# Mutating a minibinder against a GIY-YIG nuclease family protein

The target was a bacterial GIY-YIG nuclease family protein.

Target sequence: MEVRYELETGWPVNSTLQQRISAYIRSDRAKKFKVGITNNPERRASSYDTQCAIQRATKYDEMIVVYQTQSKRNLDQMERFLIEYYDGNSDNINNGGGGPKGDPPYFLYVVRRRLCR

Starting binder sequence: SLSSAELKAEYAEMLKDMPKKLRDLIKKAKDIVTKFSDVDAVVKLVADAKARAKEKFDAGKLSKRKYQNRIQFLDNFEDEVRARNAQ

The predicted pose of the binder on its target:
């Protein structure tokens, strides 16, 4: 899966992150998407590829990393907001709470399956 | 909902309303590895900025949405400063 870094350049509020993510996951651009957090985007992207290959989970073709922080608290509240906002339209099953447990920095991302290339 | 250009304009407007000391700290903090030697001084600057935002809101000079966004921004910034100092 391709990993793209499109980091927000300031301290965004939840609505800023939501607007950016909504642009990537519009129904004319993406068929499937999931919002998540990690301390290692490349490792997480590889884990999605493994889950697809072994467990026949959804194949995502791109990870877009949109926010970087040292604060797990900031990231957890942002993820929770986004999962609730996209509830019923995203591949997220839970309201969060399973975020990274390792060392910072922490990243907020969206994975998507694009429509035709 | 606001366009990307409108969101950027609101962010810039918010920063212009902050004291230069706080703007300079926010700019330095864009480097993820930057730490702050005096967290208590930063926390006080944040508290003062929140009080100023509330004064503007109470005077009708700041919409409820913009006020809530500034408080959220300032809370997020304080949390970042504290998290970096704990590293």
């Amino acid at each position: 899966m391709e990993v793209r870094y499109e980091l927000e350049t300031g301290w965004p509020v939840n609505s800023t992150l939501q607007q950016r993510i909504s642009a990537y996951i519009r129904s004319d651009r993406a068929k499937k998407f999931k919002v998540g957090i990690t301390n290692n985007p490349e490792r997480r992207a590889s884990s999605y590829d493994t889950q697809c290959a072994i467990q026949r989970a959804t194949k995502y073709d791109e990870m877009i990393v949109v926010y970087q922080t040292q604060s797990k608290r900031n990231l957890d509240q942002m993820e929770r907001f986004l999962i609730e906002y996209y509830d019923g339209n995203s591949d997220n099953i839970n309201n969060g709470g399973g975020g990274p447990k390792g060392d910072p920095p922490y990243f907020l991302y969206v994975v998507r399956r694009r429509l035709c290339r | 909902s606001l366009s990307s250009a409108e969101l950027k304009a609101e962010y810039a407007e918010m920063l212009k309303d902050m004291p230069k000391k706080l703007r300079d700290l926010i700019k330095k903090a864009k480097d993820i590895v930057t730490k702050f030697s005096d967290v208590d001084a930063v926390v006080k600057l944040v508290a003062d900025a929140k009080a100023r935002a509330k004064e503007k809101f109470d005077a009708g000079k700041l919409s409820k949405r913009k006020y809530q966004n500034r408080i959220q921004f300032l809370d997020n910034f304080e949390d970042e400063v504290r998290a970096r100092n704990a590293q």

Nothing was measured experimentally; all structures and binding effects are computational predictions.

## Helix 4 and its surroundings

The first design put alanine in place of the binder's Tyr11 and tryptophan in place of Glu80, a pair predicted to be highly detrimental to binding relative to the starting binder, which remained the incumbent. Tyr11, in helix 1, had only grazed target Gly10 and Trp11. Glu80, in helix 4, had rested against target Trp11, Thr69 and Gln70, hydrogen bonding to Thr69 and the Gln70 backbone. No reliable bound structure emerged, but a bulky indole probably could not reproduce those polar contacts.

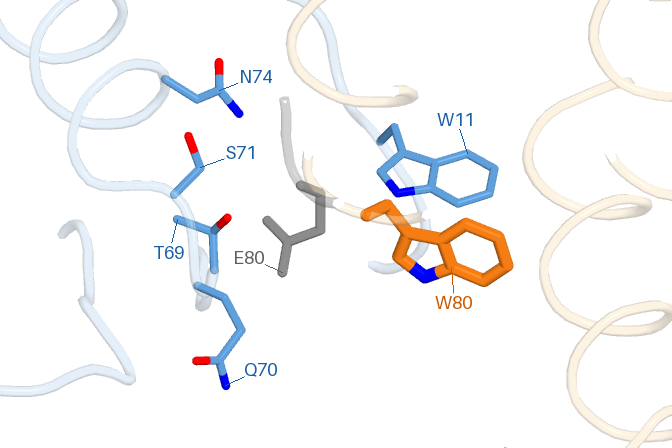
Tryptophan in place of Glu80, with the old side chain gray, the new one orange, and target residues including Trp11, Thr69 and Gln70 blue. The close-ups each come from a single predicted structure, whose polar contacts are dashed; the text counts only contacts that most of the models share.

With leucine in place of Ala29 and lysine in place of Asn76, the modelled complex was much looser than the incumbent's. Ala29, in a loop, had touched target Trp11, while Asn76, in helix 4, had hydrogen bonded to the target's Pro12 backbone and, through its own backbone, to Asn74. A long, charged lysine may have suited that site poorly, although the mutant's placement was uncertain and leucine could share the blame.

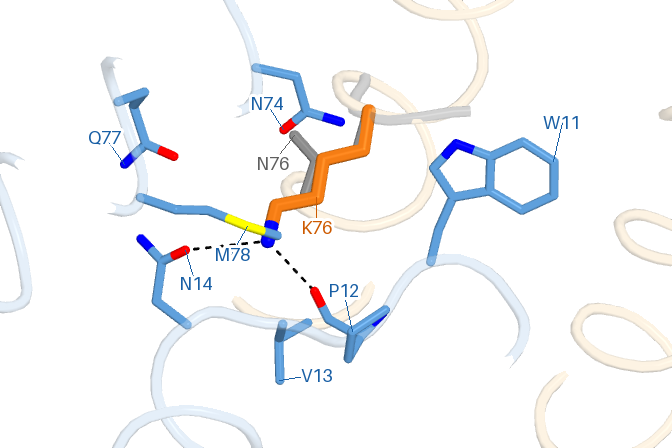
Lysine in place of Asn76, near target Trp11, Pro12 and Asn74.

Carrying tyrosine in place of Ala29, aspartate in place of Phe73 and threonine in place of Asp79, the binder had a weaker predicted interaction than the incumbent. Ala29 and Phe73 had both leaned on target Trp11, and Asp79 had formed a salt bridge with target Arg73. The new contacts could not be established. Burying a carboxylate beside an aromatic ring is generally costly, which made Asp73 a plausible suspect.

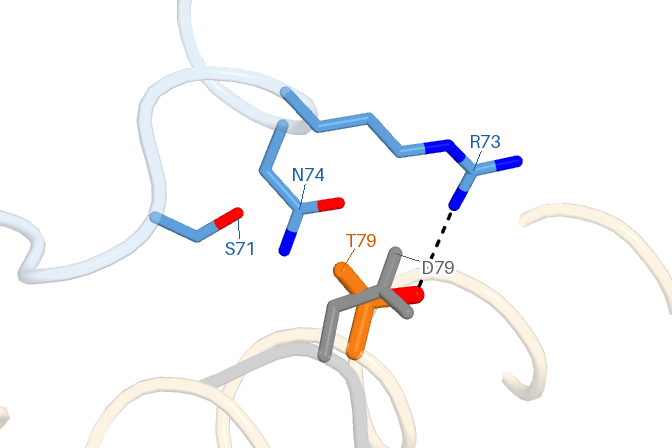
Threonine in place of Asp79, with target Ser71, Arg73 and Asn74.

The prediction for alanine in place of Glu80 and proline in place of Arg84 was that they weakened binding. Arg84 had lain against target Trp11 and Gln70, one helical turn from Glu80. Alanine cannot make glutamate's side-chain hydrogen bonds, and proline lacks the backbone NH that sustains a helix. Either could explain why the binder found no convincing position on the target.

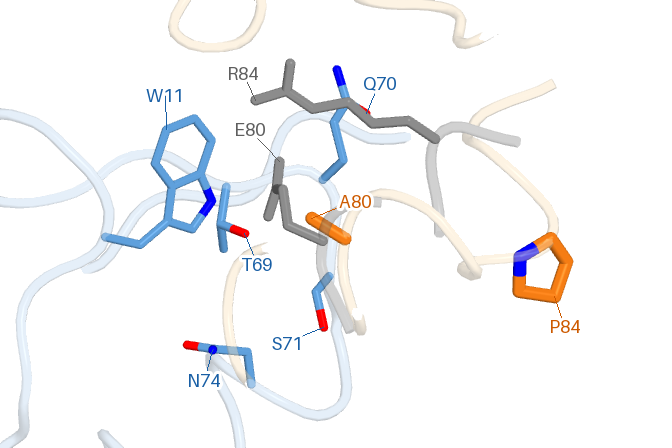
Alanine in place of Glu80 and proline in place of Arg84, near target Trp11, Thr69 and Gln70.

## Helix 2, the adjoining loop and target Trp11

Putting arginine in place of Ile26 and lysine in place of Gln87 was expected to make binding much weaker. Ile26, in helix 2, had brushed target Trp11, and the terminal Gln87 had touched target Pro104. No dependable complex was obtained. A charged group may have been unwelcome at position 26, but the two mutations were not tested separately.

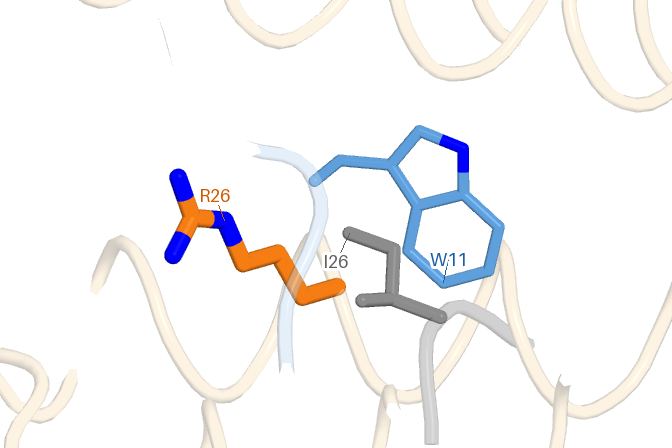
Arginine in place of Ile26 beside target Trp11, with the variant laid onto the earlier pose.

Computed binding with serine in place of Ala29, glutamine in place of Ile32 and asparagine in place of Gln72 was far weaker. The loop residue Ile32 had lain along target Gln68, Thr69 and Gln70, while Gln72 had touched target Val13 and hydrogen bonded to the Asn14 backbone. The mutations made the loop more polar and shortened the amide side chain at 72, but without a trustworthy structure the cause stayed open.

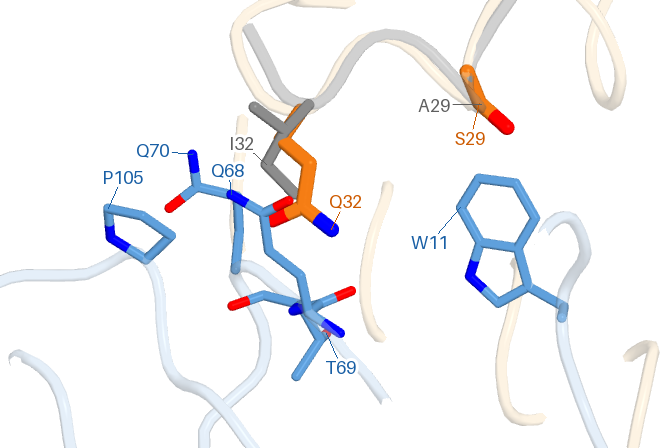
Glutamine in place of Ile32 and serine in place of Ala29, overlaid on the earlier pose near target Trp11, Gln68, Thr69 and Gln70.

For binding to the target, glutamate in place of Ser4 together with methionine in place of Ile26 was predicted to be beneficial, and this design became the incumbent. Glu4 skimmed target Gln19, where serine had made no lasting contact. Met26 went beyond isoleucine's light touch, settling against target Trp11 and hydrogen bonding to it through the binder's backbone. The binder's Tyr11 also gained packing and a hydrogen bond there. Meanwhile, Ala29 loosened from that tryptophan, Ile32 exchanged target Thr69 for Pro105, and Gln72 lost its hydrogen bond. Flexible, unbranched methionine may have fitted the indole better, though Glu4 could also have contributed.

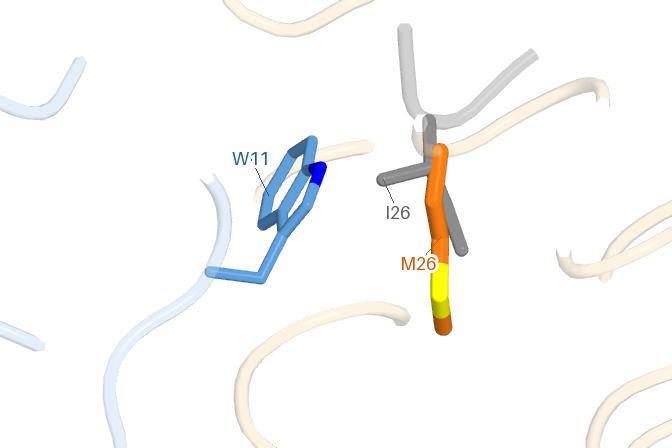
Methionine in place of Ile26, beside target Trp11.

## The polar contacts around target Thr69 and Asn74

The complex bearing methionine in place of Leu15, valine in place of Ala29 and asparagine in place of Asp79 was modelled as tighter than the incumbent's, so all three mutations were carried forward. Position 15 still had no steady target contact, and position 29 still only grazed target Trp11. Asn79 traded the salt bridge with target Arg73 for a hydrogen bond to target Asn74. The binder's Gln72 and Asn76 regained their bonds to the target backbone and Ile32 returned to target Thr69, while Tyr11 lost its recent gains. The salt bridge thus appeared dispensable, although no single mutation could be credited.

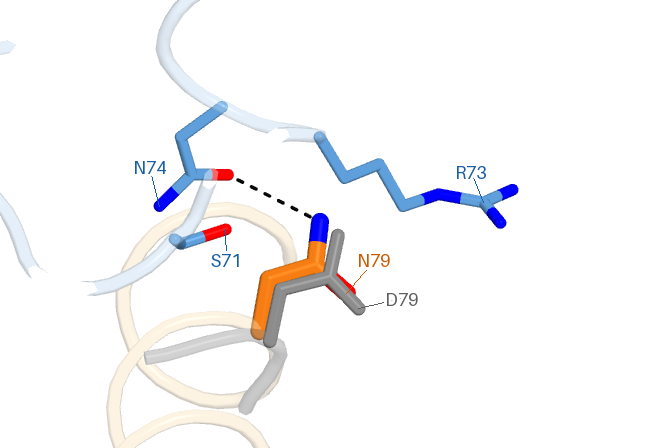
Asparagine in place of Asp79, with target Ser71, Arg73 and Asn74.

With phenylalanine in place of Met26 and serine in place of Glu80, the binder's predicted interaction was far weaker than the incumbent's. The binder also sat differently: Phe26 made no steady contact, and Ser80 touched target Leu7 and bonded to its backbone, abandoning glutamate's partners. Changing two residues that had both held target Trp11 probably undermined the original arrangement.

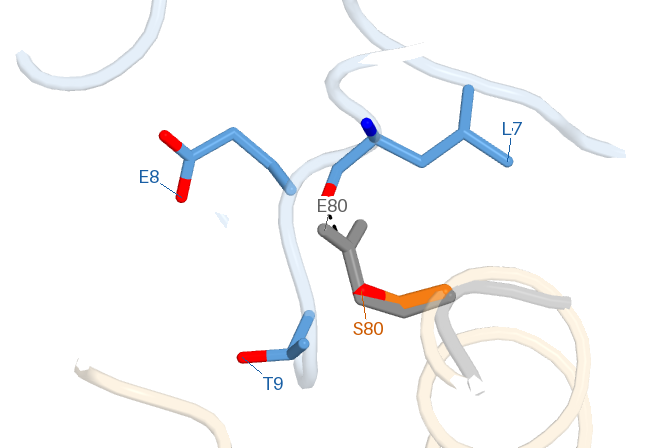
Serine in place of Glu80 near target Leu7, Glu8 and Thr9, with the old binder laid onto the new pose.

The computed verdict on methionine in place of Asn76, serine in place of Ala83 and valine in place of Arg84 was that they weakened binding. Met76 touched target Trp11, Pro12, Asn74 and Met78 and kept its backbone bond to Asn74, but lost the bond to Pro12. Positions 83 and 84 both stayed against target Gln70. Elsewhere, the binder's Tyr11 and Lys30 gained contacts around target Trp11, while Ile32 lost some of its own. Broader packing may not have compensated for a well-placed amide, though the other mutations could have mattered.

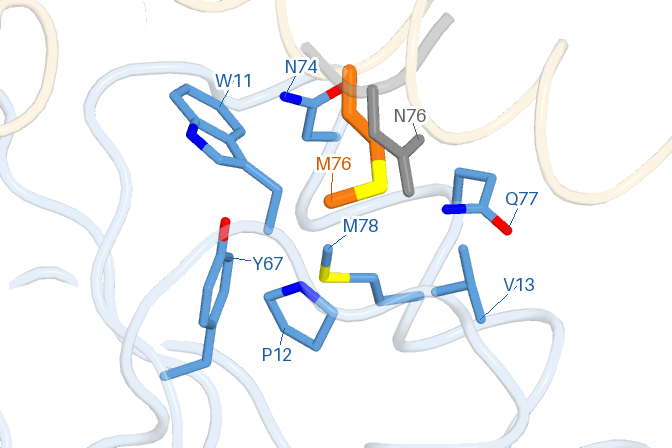
Methionine in place of Asn76, among target residues including Trp11, Pro12, Asn74 and Met78.

Introducing methionine in place of the binder's Leu7, tyrosine in place of Phe73 and serine in place of Asn76 was expected to weaken binding greatly. Leu7 had rested on target Ser15 and Gln19, and the mutant could not be placed reliably. Serine may have been too short to reach the target's Pro12 backbone, and tyrosine brought a hydroxyl to a nonpolar contact with target Trp11.

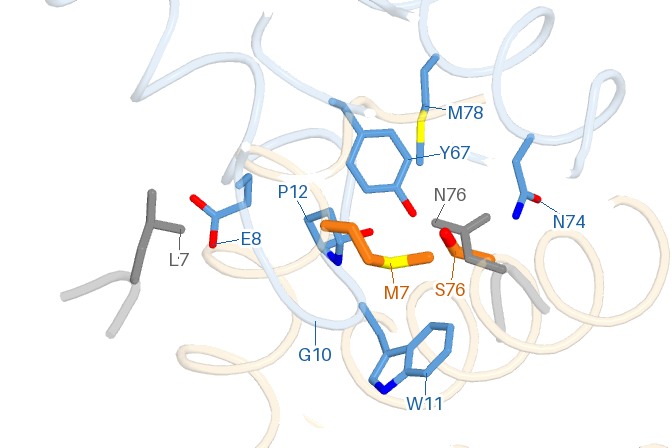
Serine in place of Asn76 and methionine in place of Leu7, overlaid on the earlier pose with target Trp11, Pro12 and Asn74.

## Target Trp11 and the neighbouring polar patch

Predicted binding with isoleucine in place of Met26 and methionine in place of Phe73 was much weaker. Both outgoing residues had pressed against target Trp11, and the new contacts were unresolved. Isoleucine had made only glancing contact in the starting binder, so its return was a plausible cause, but this design alone could not separate the mutations.

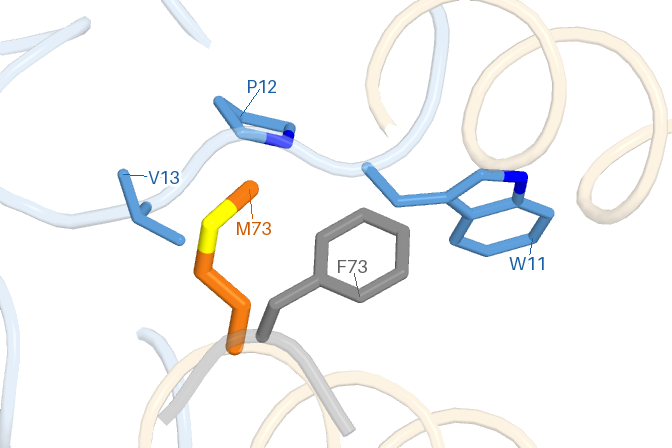
Methionine in place of Phe73, overlaid on the earlier pose near target Trp11, Pro12 and Val13.

As far as binding went, alanine in place of Val33 with phenylalanine in place of Asn79 was computed to be severely detrimental. Val33 had only brushed target Gln70, whereas Asn79 had hydrogen bonded to target Asn74. No credible complex emerged; a large nonpolar ring may have been a poor match for that polar stretch of the target.

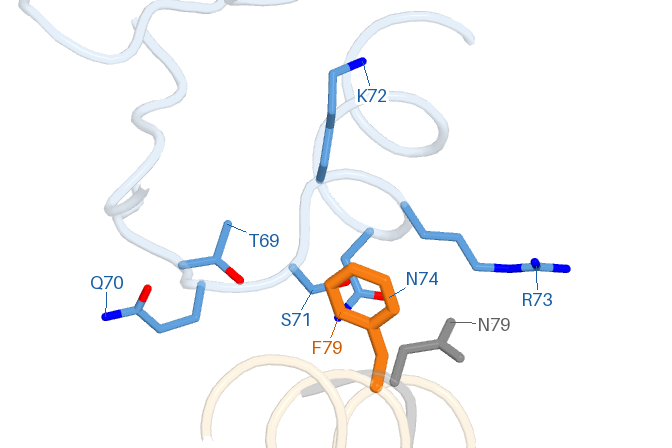
Phenylalanine in place of Asn79, overlaid on the earlier pose beside target Thr69 through Asn74.

With tyrosine in place of Asn76 and serine in place of Glu80, the predicted complex was far looser than the incumbent's. Its geometry was uncertain, but both mutations removed side chains that had bonded to the target backbone, at Pro12 and Gln70 respectively. Hydroxyls can form hydrogen bonds too, so the likely problem was fit: tyrosine is much larger than asparagine, and serine much shorter than glutamate.

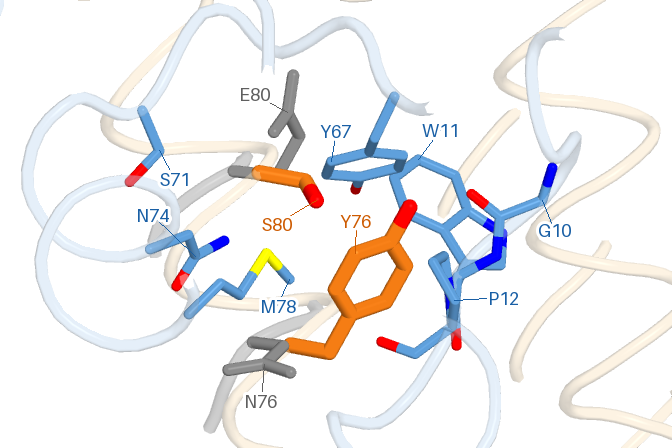
Tyrosine in place of Asn76 and serine in place of Glu80, overlaid on the earlier pose near target Trp11, Pro12 and Asn74.

Carrying arginine in place of Leu7, leucine in place of Lys30 and aspartate in place of Glu80, the binder was predicted to interact far more weakly than the incumbent. Leu7 had offered a nonpolar surface to target Ser15 and Gln19, while Lys30 had no lasting partner. Aspartate kept glutamate's charge but, being one carbon shorter, may have missed target Thr69 and Gln70. With no reliable structure, Arg7 remained a suspect too.

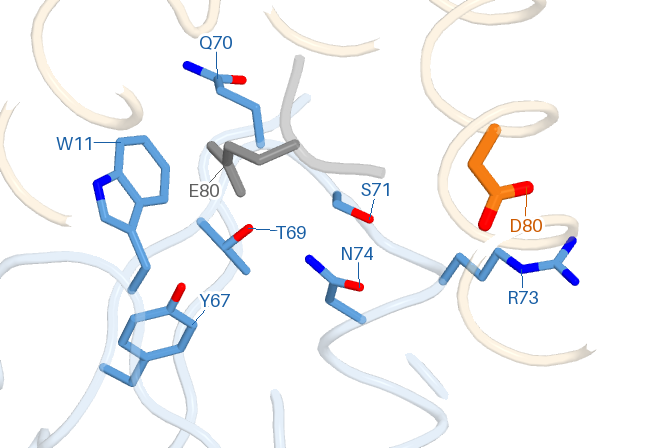
Aspartate in place of Glu80, overlaid on the earlier pose near target Trp11, Thr69 and Gln70.

## The binder's loop and the surrounding helices

The prediction for proline in place of Ile32 and methionine in place of Phe73 was that they strengthened binding, and this design became the incumbent. Pro32 gave up all of isoleucine's steady contacts with target Gln68, Thr69 and Gln70, while Met73 kept the packing against target Trp11. The binder's Tyr11 recovered its packing and hydrogen bond with that tryptophan, and Asn69 reached target Val13. Proline may have stiffened the loop in a way that helped the helices settle. Because Met73 was tolerated here, its earlier pairing with Ile26 had probably suffered from losing Met26.

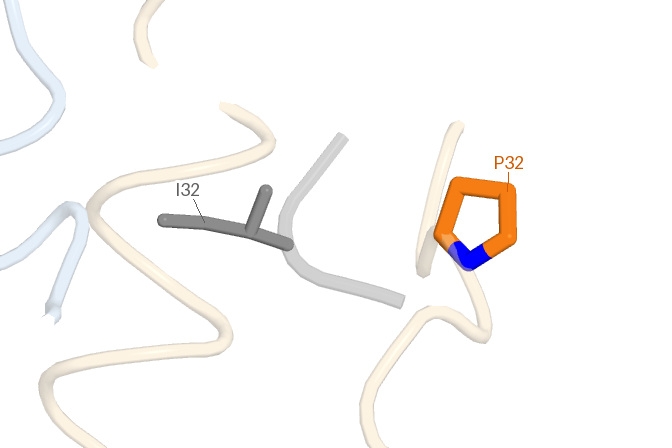
Proline in place of Ile32, with the old binder laid onto the new pose and no target residue near enough to draw.

Modelled binding with isoleucine in place of Met14, alanine in place of Leu25 and alanine in place of Lys28 was about the same, and the incumbent was retained. None of these positions held the target steadily before or after, consistent with the neutral result. A new hydrogen bond from the binder's Leu2 backbone to target Gln19 brought no evident advantage.

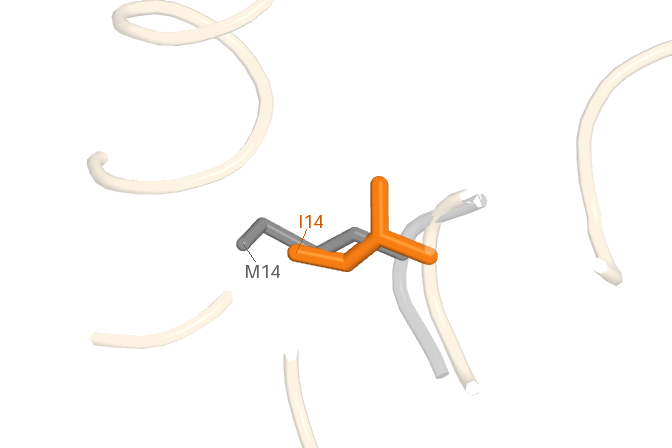
Isoleucine in place of Met14, with no target residue near enough to draw.

## The interface as a whole

The best design carried Glu4, Met15, Met26, Val29, Pro32, Met73 and Asn79. It was predicted to bind far better than the starting binder, with a confidently modelled interface.

Final binder sequence: SLSEAELKAEYAEMMKDMPKKLRDLMKKVKDPVTKFSDVDAVVKLVADAKARAKEKFDAGKLSKRKYQNRIQMLDNFENEVRARNAQ

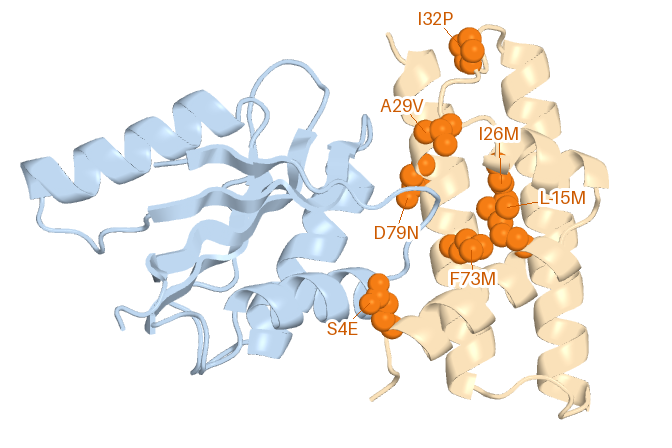
The whole final complex, with the target pale blue, the binder pale orange and side chains that differ from the start as orange spheres.

The predictions favored a binder that surrounded target Trp11 with nonpolar and aromatic side chains: Tyr11, a flexible methionine at 26, methionine or phenylalanine at 73, and Phe77. Along helix 4 they favored polar groups of suitable reach, with Gln72 bonding to the target's Asn14 backbone, Asn76 to its Pro12 backbone, Asn79 to its Asn74, and Glu80 to its Thr69 and Gln70 backbone. The binder's Leu7, Asn69, Ala83 and Arg84 supplied further packing, whereas the Asp79 salt bridge and Ile32's contacts could be given up.

The predictions disfavored every design that replaced Asn76 or Glu80, as well as those with charge at 26 or 73, an aromatic ring at 26 or 79, or proline within helix 4. Since mutations always came in groups, each of these preferences remained an inference from combinations.